# Designing a minibinder for a Verrucomicrobiota RNA-binding protein

The surface this binder covers lies across strands, loops and a helix of its target, an RNA-binding protein from Verrucomicrobiota. It mixes hydrophobic side chains with charged and polar ones.

Target sequence: MQEHLIVDGNNALHAIDELSQELSRDRNQARESLLRMLEPLPAGEGIRLTVVFDGRGVRPDLSSHGGMEDYTVIYSSSSEGADGIIERMLMASKEPGNIVVATNDGLIRNCAYQNGSAAMRVQELIKRLDSSIDQTSRRVRSRSRDEDGKSPRFENRLPLEDLEP

The starting design, a helical minibinder of 81 residues: QKLSKKRKKLIKEIEKVYKDYQKSNGGNSFLDFLASLFSLVAKDPDLLSAFFSLKEKYRKMDHKDKAELFYKDLKKEVKKQ

Here is the predicted structure of the unmutated complex.
Amino acid sequence: MQEHLIVDGNNALHAIDELSQELSRDRNQARESLLRMLEPLPAGEGIRLTVVFDGRGVRPDLSSHGGMEDYTVIYSSSSEGADGIIERMLMASKEPGNIVVATNDGLIRNCAYQNGSAAMRVQELIKRLDSSIDQTSRRVRSRSRDEDGKSPRFENRLPLEDLEP
Amino acid sequence: QKLSKKRKKLIKEIEKVYKDYQKSNGGNSFLDFLASLFSLVAKDPDLLSAFFSLKEKYRKMDHKDKAELFYKDLKKEVKKQ
Repeated sequence: MQEHLIVDGNNALHAIDELSQELSRDRNQARESLLRMLEPLPAGEGIRLTVVFDGRGVRPDLSSHGGMEDYTVIYSSSSEGADGIIERMLMASKEPGNIVVATNDGLIRNCAYQNGSAAMRVQELIKRLDSSIDQTSRRVRSRSRDEDGKSPRFENRLPLEDLEP
Repeated sequence: QKLSKKRKKLIKEIEKVYKDYQKSNGGNSFLDFLASLFSLVAKDPDLLSAFFSLKEKYRKMDHKDKAELFYKDLKKEVKKQ
């Protein structure tokens, strides 16, 4: 029973301050930054992730991010927006109880609920990402336990990182 | 009943995607196959609905012929539309 997280990409770009600022400078870079930010979810948590963007000015496209089979990126056509893609994915599911849609858009959130799925706000998505990063950080910190204690500095972590204390 | 020129062309394009996938003999992933089909149907809302329904239908199928089944079902949907 693998969870499927669907992210409303354009909504997320606007809702996350640093990405919204990047979006005003370079749309493609902002999209790539979002995709990288989300990588811990399929990689660390083993969920299925789909990110959907409006295809304004680009060909409609479906691809994997970073060659990860559980990480799909979709650009919609000009005639079918990202919300239409998300709606069709929700309606097509045989396991709607495994789907969570991440967006602040109330209409899309209601669409998820009407199809028997769940929704989360973008802020909740960020909290989930922080938890995944903390798990990775705890693993690294556990390896290097003694860096934290400057006084009883014990260093066990490496290879390329050689601490003096 | 009768197929428009546009739909006949689309069917030929879908057939080419499947033949290219077969020729790859595992070189192209099933996702690459789906991506190619998505590009062909992305502007038609009814075909796009069919595409996602078929994607879910075949997602959990562990069957050597699932690409063939997918492509045949998609062609059937083009002929209906």

All structures and binding effects here are computed and still await testing by experiment. Each mutant is made from, and compared with, the working design, meaning the best so far. Changes always refer to the binder.

## 1. F38M, S49T and F51Y

What do F38M, S49T and F51Y do together?

They are predicted to diminish binding. In helix 2, M38 loses the phenylalanine's contacts with target D61 and I85. In helix 3, Y51 only grazes target L62, against which F51 rests. T49 keeps a hydrogen bond to target R88 and adds packing against M91 and A92, but the lost aromatic packing probably outweighs this.

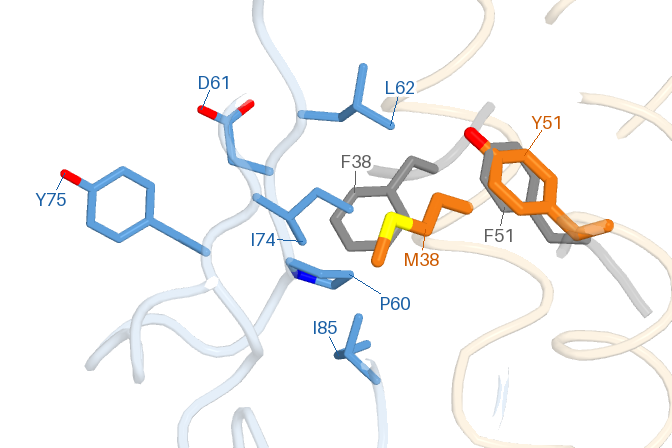
F38M and F51Y near target P60, L62, I74 and I85, with old side chains gray, new ones orange and target residues blue. In every panel, a dashed line is a polar contact in that particular model; a bond that most other predictions lack is treated as absent in the text.

## 2. L48Y

How does L48Y fare in helix 3?

It brings a large predicted loss. Leucine lies against target E80, I85 and R88, whereas the mutant cannot be placed reliably on the target. The bulkier, more polar tyrosine may not fit this space.

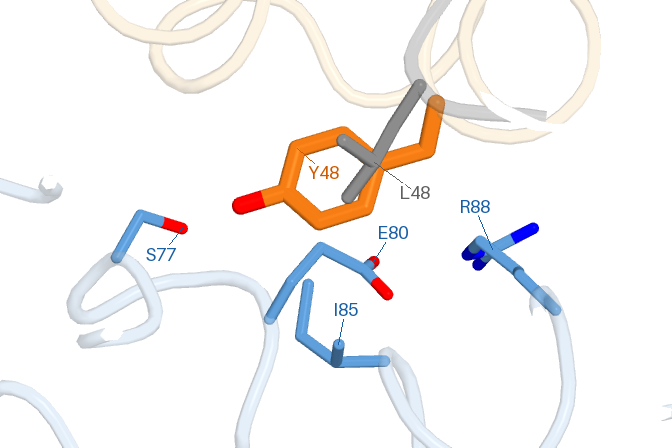
L48Y, overlaid on the earlier pose, with target S77, E80, I85 and R88.

## 3. F30Y

What happens when F30Y adds a hydroxyl in helix 2?

The change is computed to be strongly unfavorable. Neither ring touches the target consistently. Elsewhere, binder F38 and A42 lose contacts with target I85 and S77 respectively, while binder R59 gains a salt bridge to target D70. These shifts do not readily explain so large an effect.

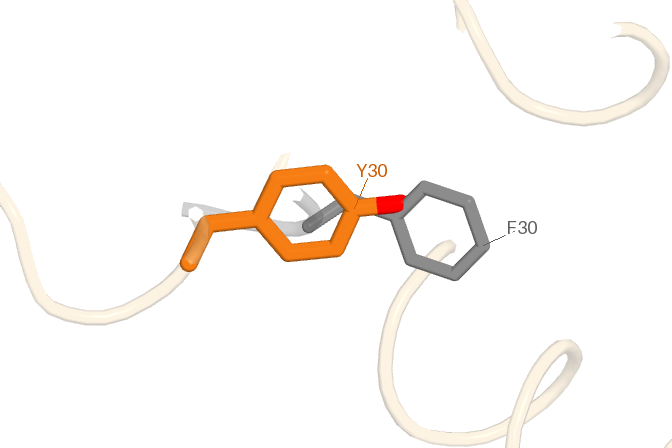
F30Y, with no target residue close enough to draw.

## 4. F51E

What comes of putting a charge in helix 3 with F51E?

The mutant is a far poorer predicted binder, with no dependable bound arrangement. F51 covers target L62, and glutamate is presumably a poor partner for that hydrophobic side chain.

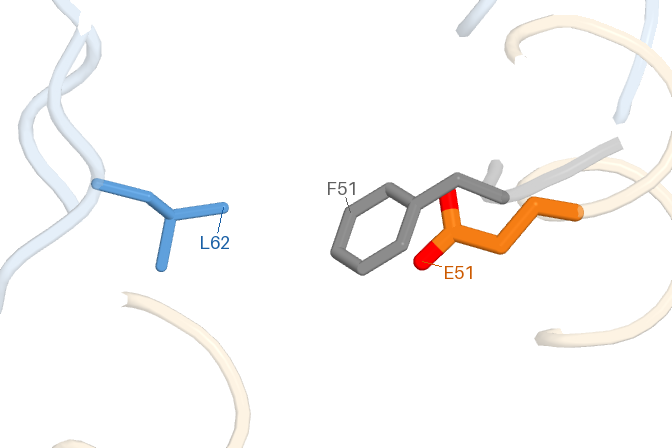
F51E, overlaid on the earlier pose, beside target L62.

## 5. K43N, P45R and S49I

How do K43N, P45R and S49I combine?

They are predicted to boost binding, and all enter the working design. In the binder's loop, N43 hydrogen-bonds to target S77 and S79, which lysine only brushes. In helix 3, R45 replaces a proline that makes little contact, forming a salt bridge with target E87 and lying along R88 despite their shared charge. I49 trades serine's hydrogen bond to target R88 for packing against R88, M91 and A92, a patch that seems to suit a nonpolar side chain. No single change can be credited.

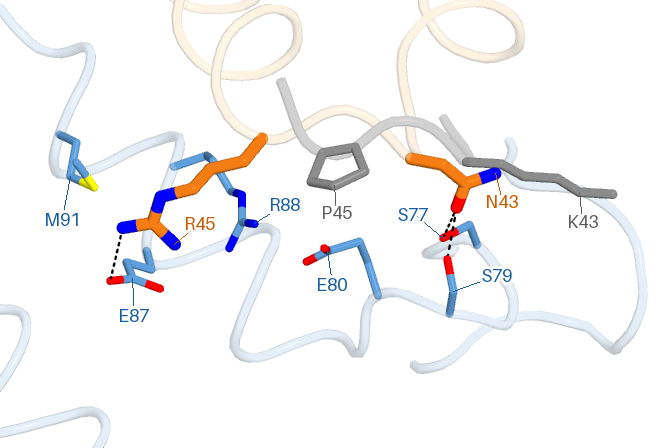
P45R and K43N with target S77, S79, E87 and R88.

## 6. F52T

What follows from F52T in helix 3?

It is predicted to impair binding severely. F52 sits among target I74, I85, R88 and M89, spanning strand and helix, and the mutant finds no reliable placement. Threonine is probably too small and polar to fill that space.

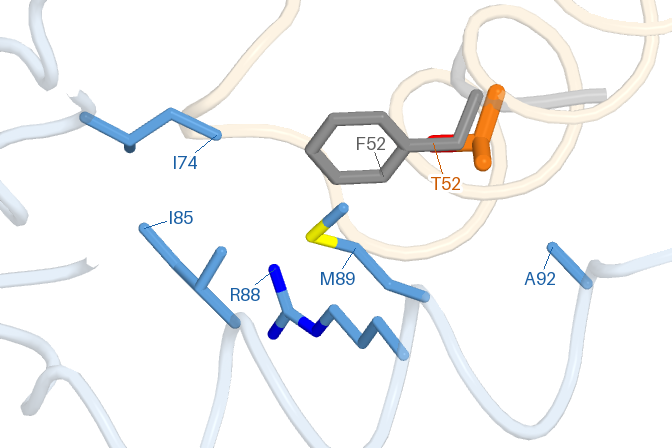
F52T among target I74, I85, R88 and M89.

## 7. R45D, L48W and I49E

What is the effect of R45D, L48W and I49E, all in helix 3?

The result is a large predicted loss. The salt bridge from position 45 switches from target E87 to R88, and W48 reaches target I85 as well as R88. E49, however, keeps only target A92 of isoleucine's partners. The binder shifts, and its F38 leaves target I74. Added bulk or lost hydrophobic packing may outweigh the attractive charge pairing.

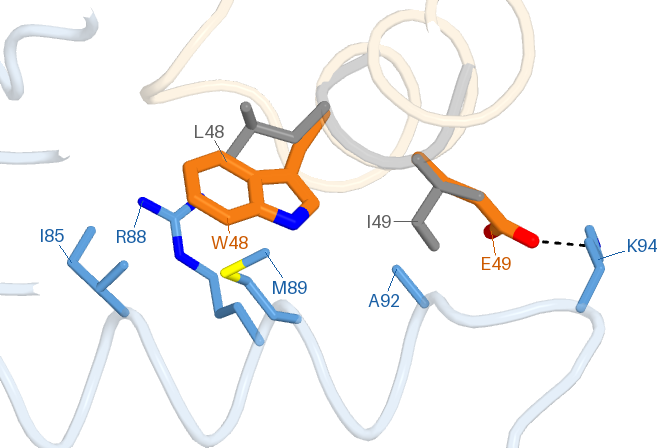
I49E and L48W near target I85, R88 and A92, with the old binder overlaid on the new pose.

## 8. V78I

Does V78I in helix 4 make a difference?

Predicted binding is essentially unchanged, and valine stays. Neither side chain makes lasting contact with the target, which likely explains why the extra carbon matters so little.

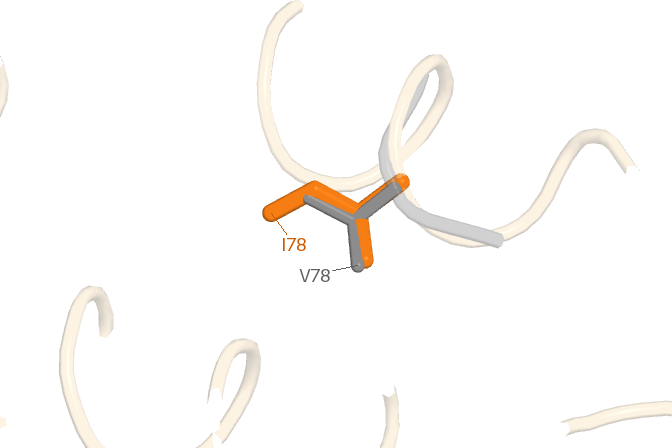
V78I, with no target residue near enough to show.

## 9. L48S, K55V and R59P

Where do L48S, K55V and R59P lead?

This mutant is a poorer predicted binder. S48 hydrogen-bonds to target R88 in place of leucine's packing, and V55 removes a positive charge near target R48. In the loop after helix 3, P59 gives up arginine's contacts with target Q2, R48 and D70. Lost packing or a stiffened loop could be responsible.

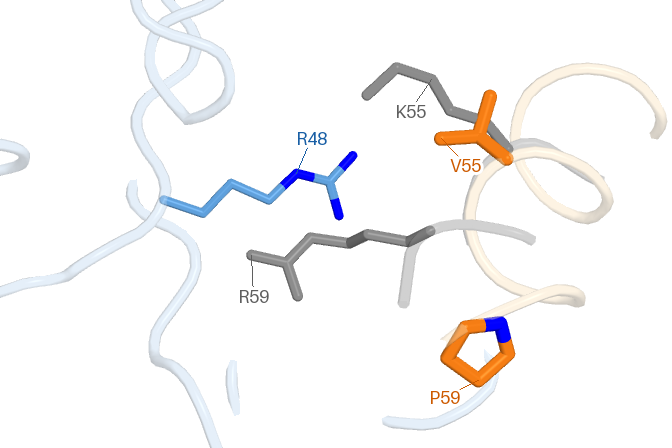
R59P and K55V near target R48, with the old binder overlaid on the new pose.

## 10. S53P

How does the design respond to S53P?

The change is computed to be highly unfavorable, leaving no trustworthy bound model. Serine hardly reaches target A92 and K94, so the likelier cause is proline disrupting the backbone hydrogen bonds of helix 3, right beside binder F52.

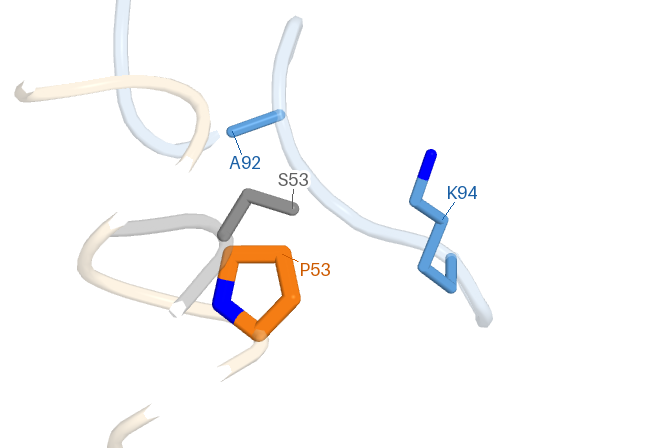
S53P beside target A92 and K94.

## 11. K55V

What does K55V do alone?

It is computed to be neutral and is not kept. Valine removes the like-charge pairing with target R48 but scarcely touches that residue, suggesting the repulsion costs little. The predicted loss in mutant 9 therefore probably involves L48S or R59P.

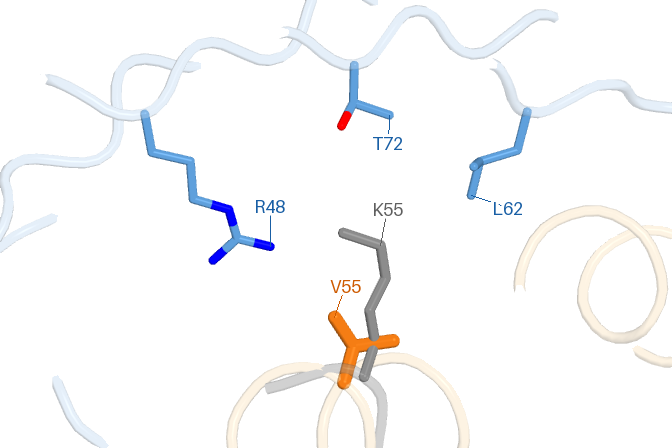
K55V with target R48, L62 and T72.

## 12. F52E, S53E and R59K

What results from F52E, S53E and R59K?

They are predicted to diminish binding sharply, and the binder's position becomes uncertain. Before the changes, binder F52 nestles against target I74, I85 and M89, binder S53 makes little contact, and binder R59 pairs with target D70. Given mutant 6, replacing F52 is a plausible cause, though it is not isolated here.

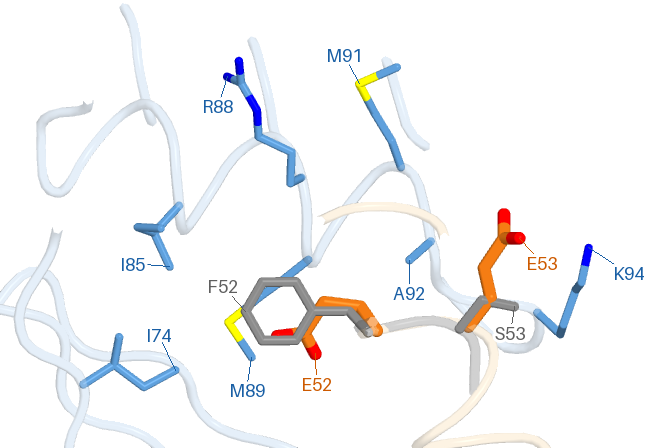
F52E and S53E, overlaid on the earlier pose, with target I74, I85, M89, A92 and K94.

## 13. R59M

How does the loop change R59M turn out?

There is no clear predicted gain or loss, so arginine remains. Methionine leans on target E69 instead of contacting Q2, R48 and D70, while binder S53 gains a hydrogen bond to the backbone of target A92. The arginine's contacts appear replaceable.

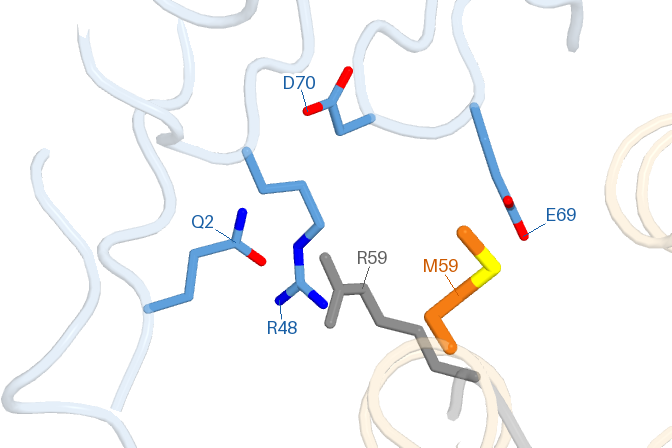
R59M with target Q2, R48, E69 and D70.

## 14. K60D

What does reversing a loop charge with K60D do?

It is predicted to improve binding and joins the working design. Neither residue holds a contact with the target, so the effect seems indirect. Binder F30 and L31 now meet target E69, and L31 swaps target S63 for G67. Meanwhile, binder F38 and N43 lose contacts with target I85 and S79 respectively. Aspartate might alter the loop's shape or the binder's charge balance, but the contacts do not settle this.

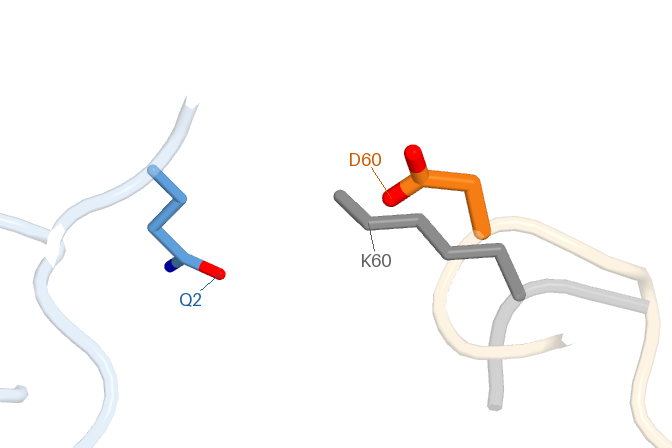
K60D with target Q2.

## 15. L40I

Does L40I in helix 2 matter?

Predicted binding stays about level, and leucine is retained. It has no persistent target contact, and the similarly hydrophobic isoleucine only skims target R59.

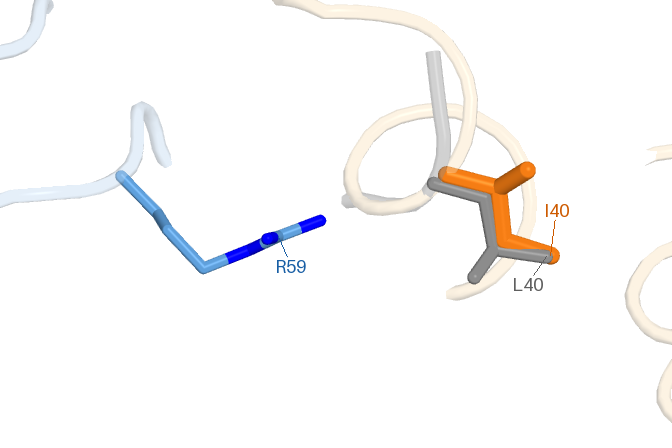
L40I near target R59.

## 16. L34D, R45L and H63F

What happens with L34D, R45L and H63F?

They are predicted to impair binding greatly, with no convincing bound arrangement. The changes remove an arginine resting on target R88 and M91, and a helix 4 histidine hydrogen-bonded to target E69. Binder L34 has no steady target partner, but a charge there might destabilize the fold. Their contributions cannot be separated.

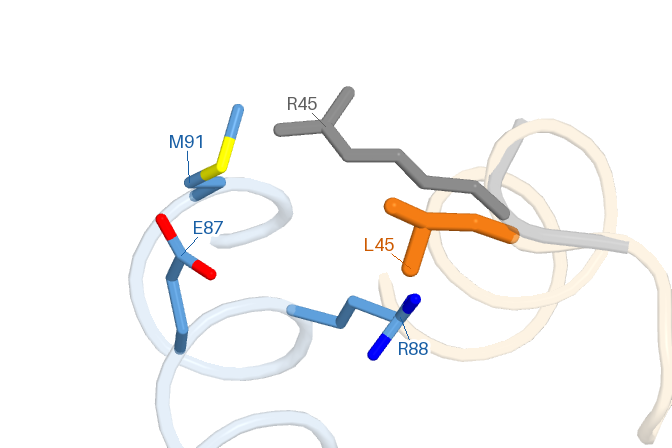
R45L, overlaid on the earlier pose, with target E87, R88 and M91.

## What does this target want from a binder?

The best design overall is mutant 14, which carries K43N, P45R, S49I and K60D. It is a far better predicted binder than the start, with a confidently modelled interface.

Its sequence: QKLSKKRKKLIKEIEKVYKDYQKSNGGNSFLDFLASLFSLVANDRDLLIAFFSLKEKYRDMDHKDKAELFYKDLKKEVKKQ

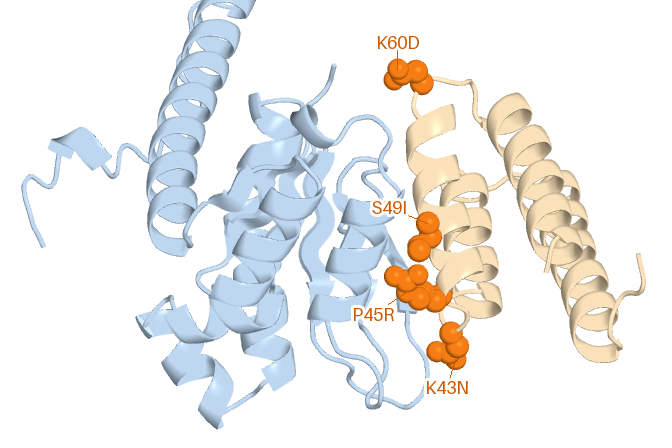
The final complex, with the target pale blue, the binder pale orange and side chains that differ from the start as orange spheres.

The predictions favor a hydrophobic center: binder F38 against target P60, L62 and I74, binder F51 against target L62, and binder F52 against target I74, I85 and M89. Along the target helix, they favor a moderately sized leucine at binder position 48, beside target R88. They also favor I49 and R45, introduced together with N43, covering target R88 and M91.

At the rim, binder H63 and K66 offer polar and positive partners to target E69, and aspartate is preferred to lysine at position 60 without direct contact. Binder positions 40, 55, 59 and 78 tolerate the single changes tried.

The predictions argue against small or charged replacements for the central rings, bulky aromatics at position 48, proline in the middle of helix 3, and tyrosine at position 30.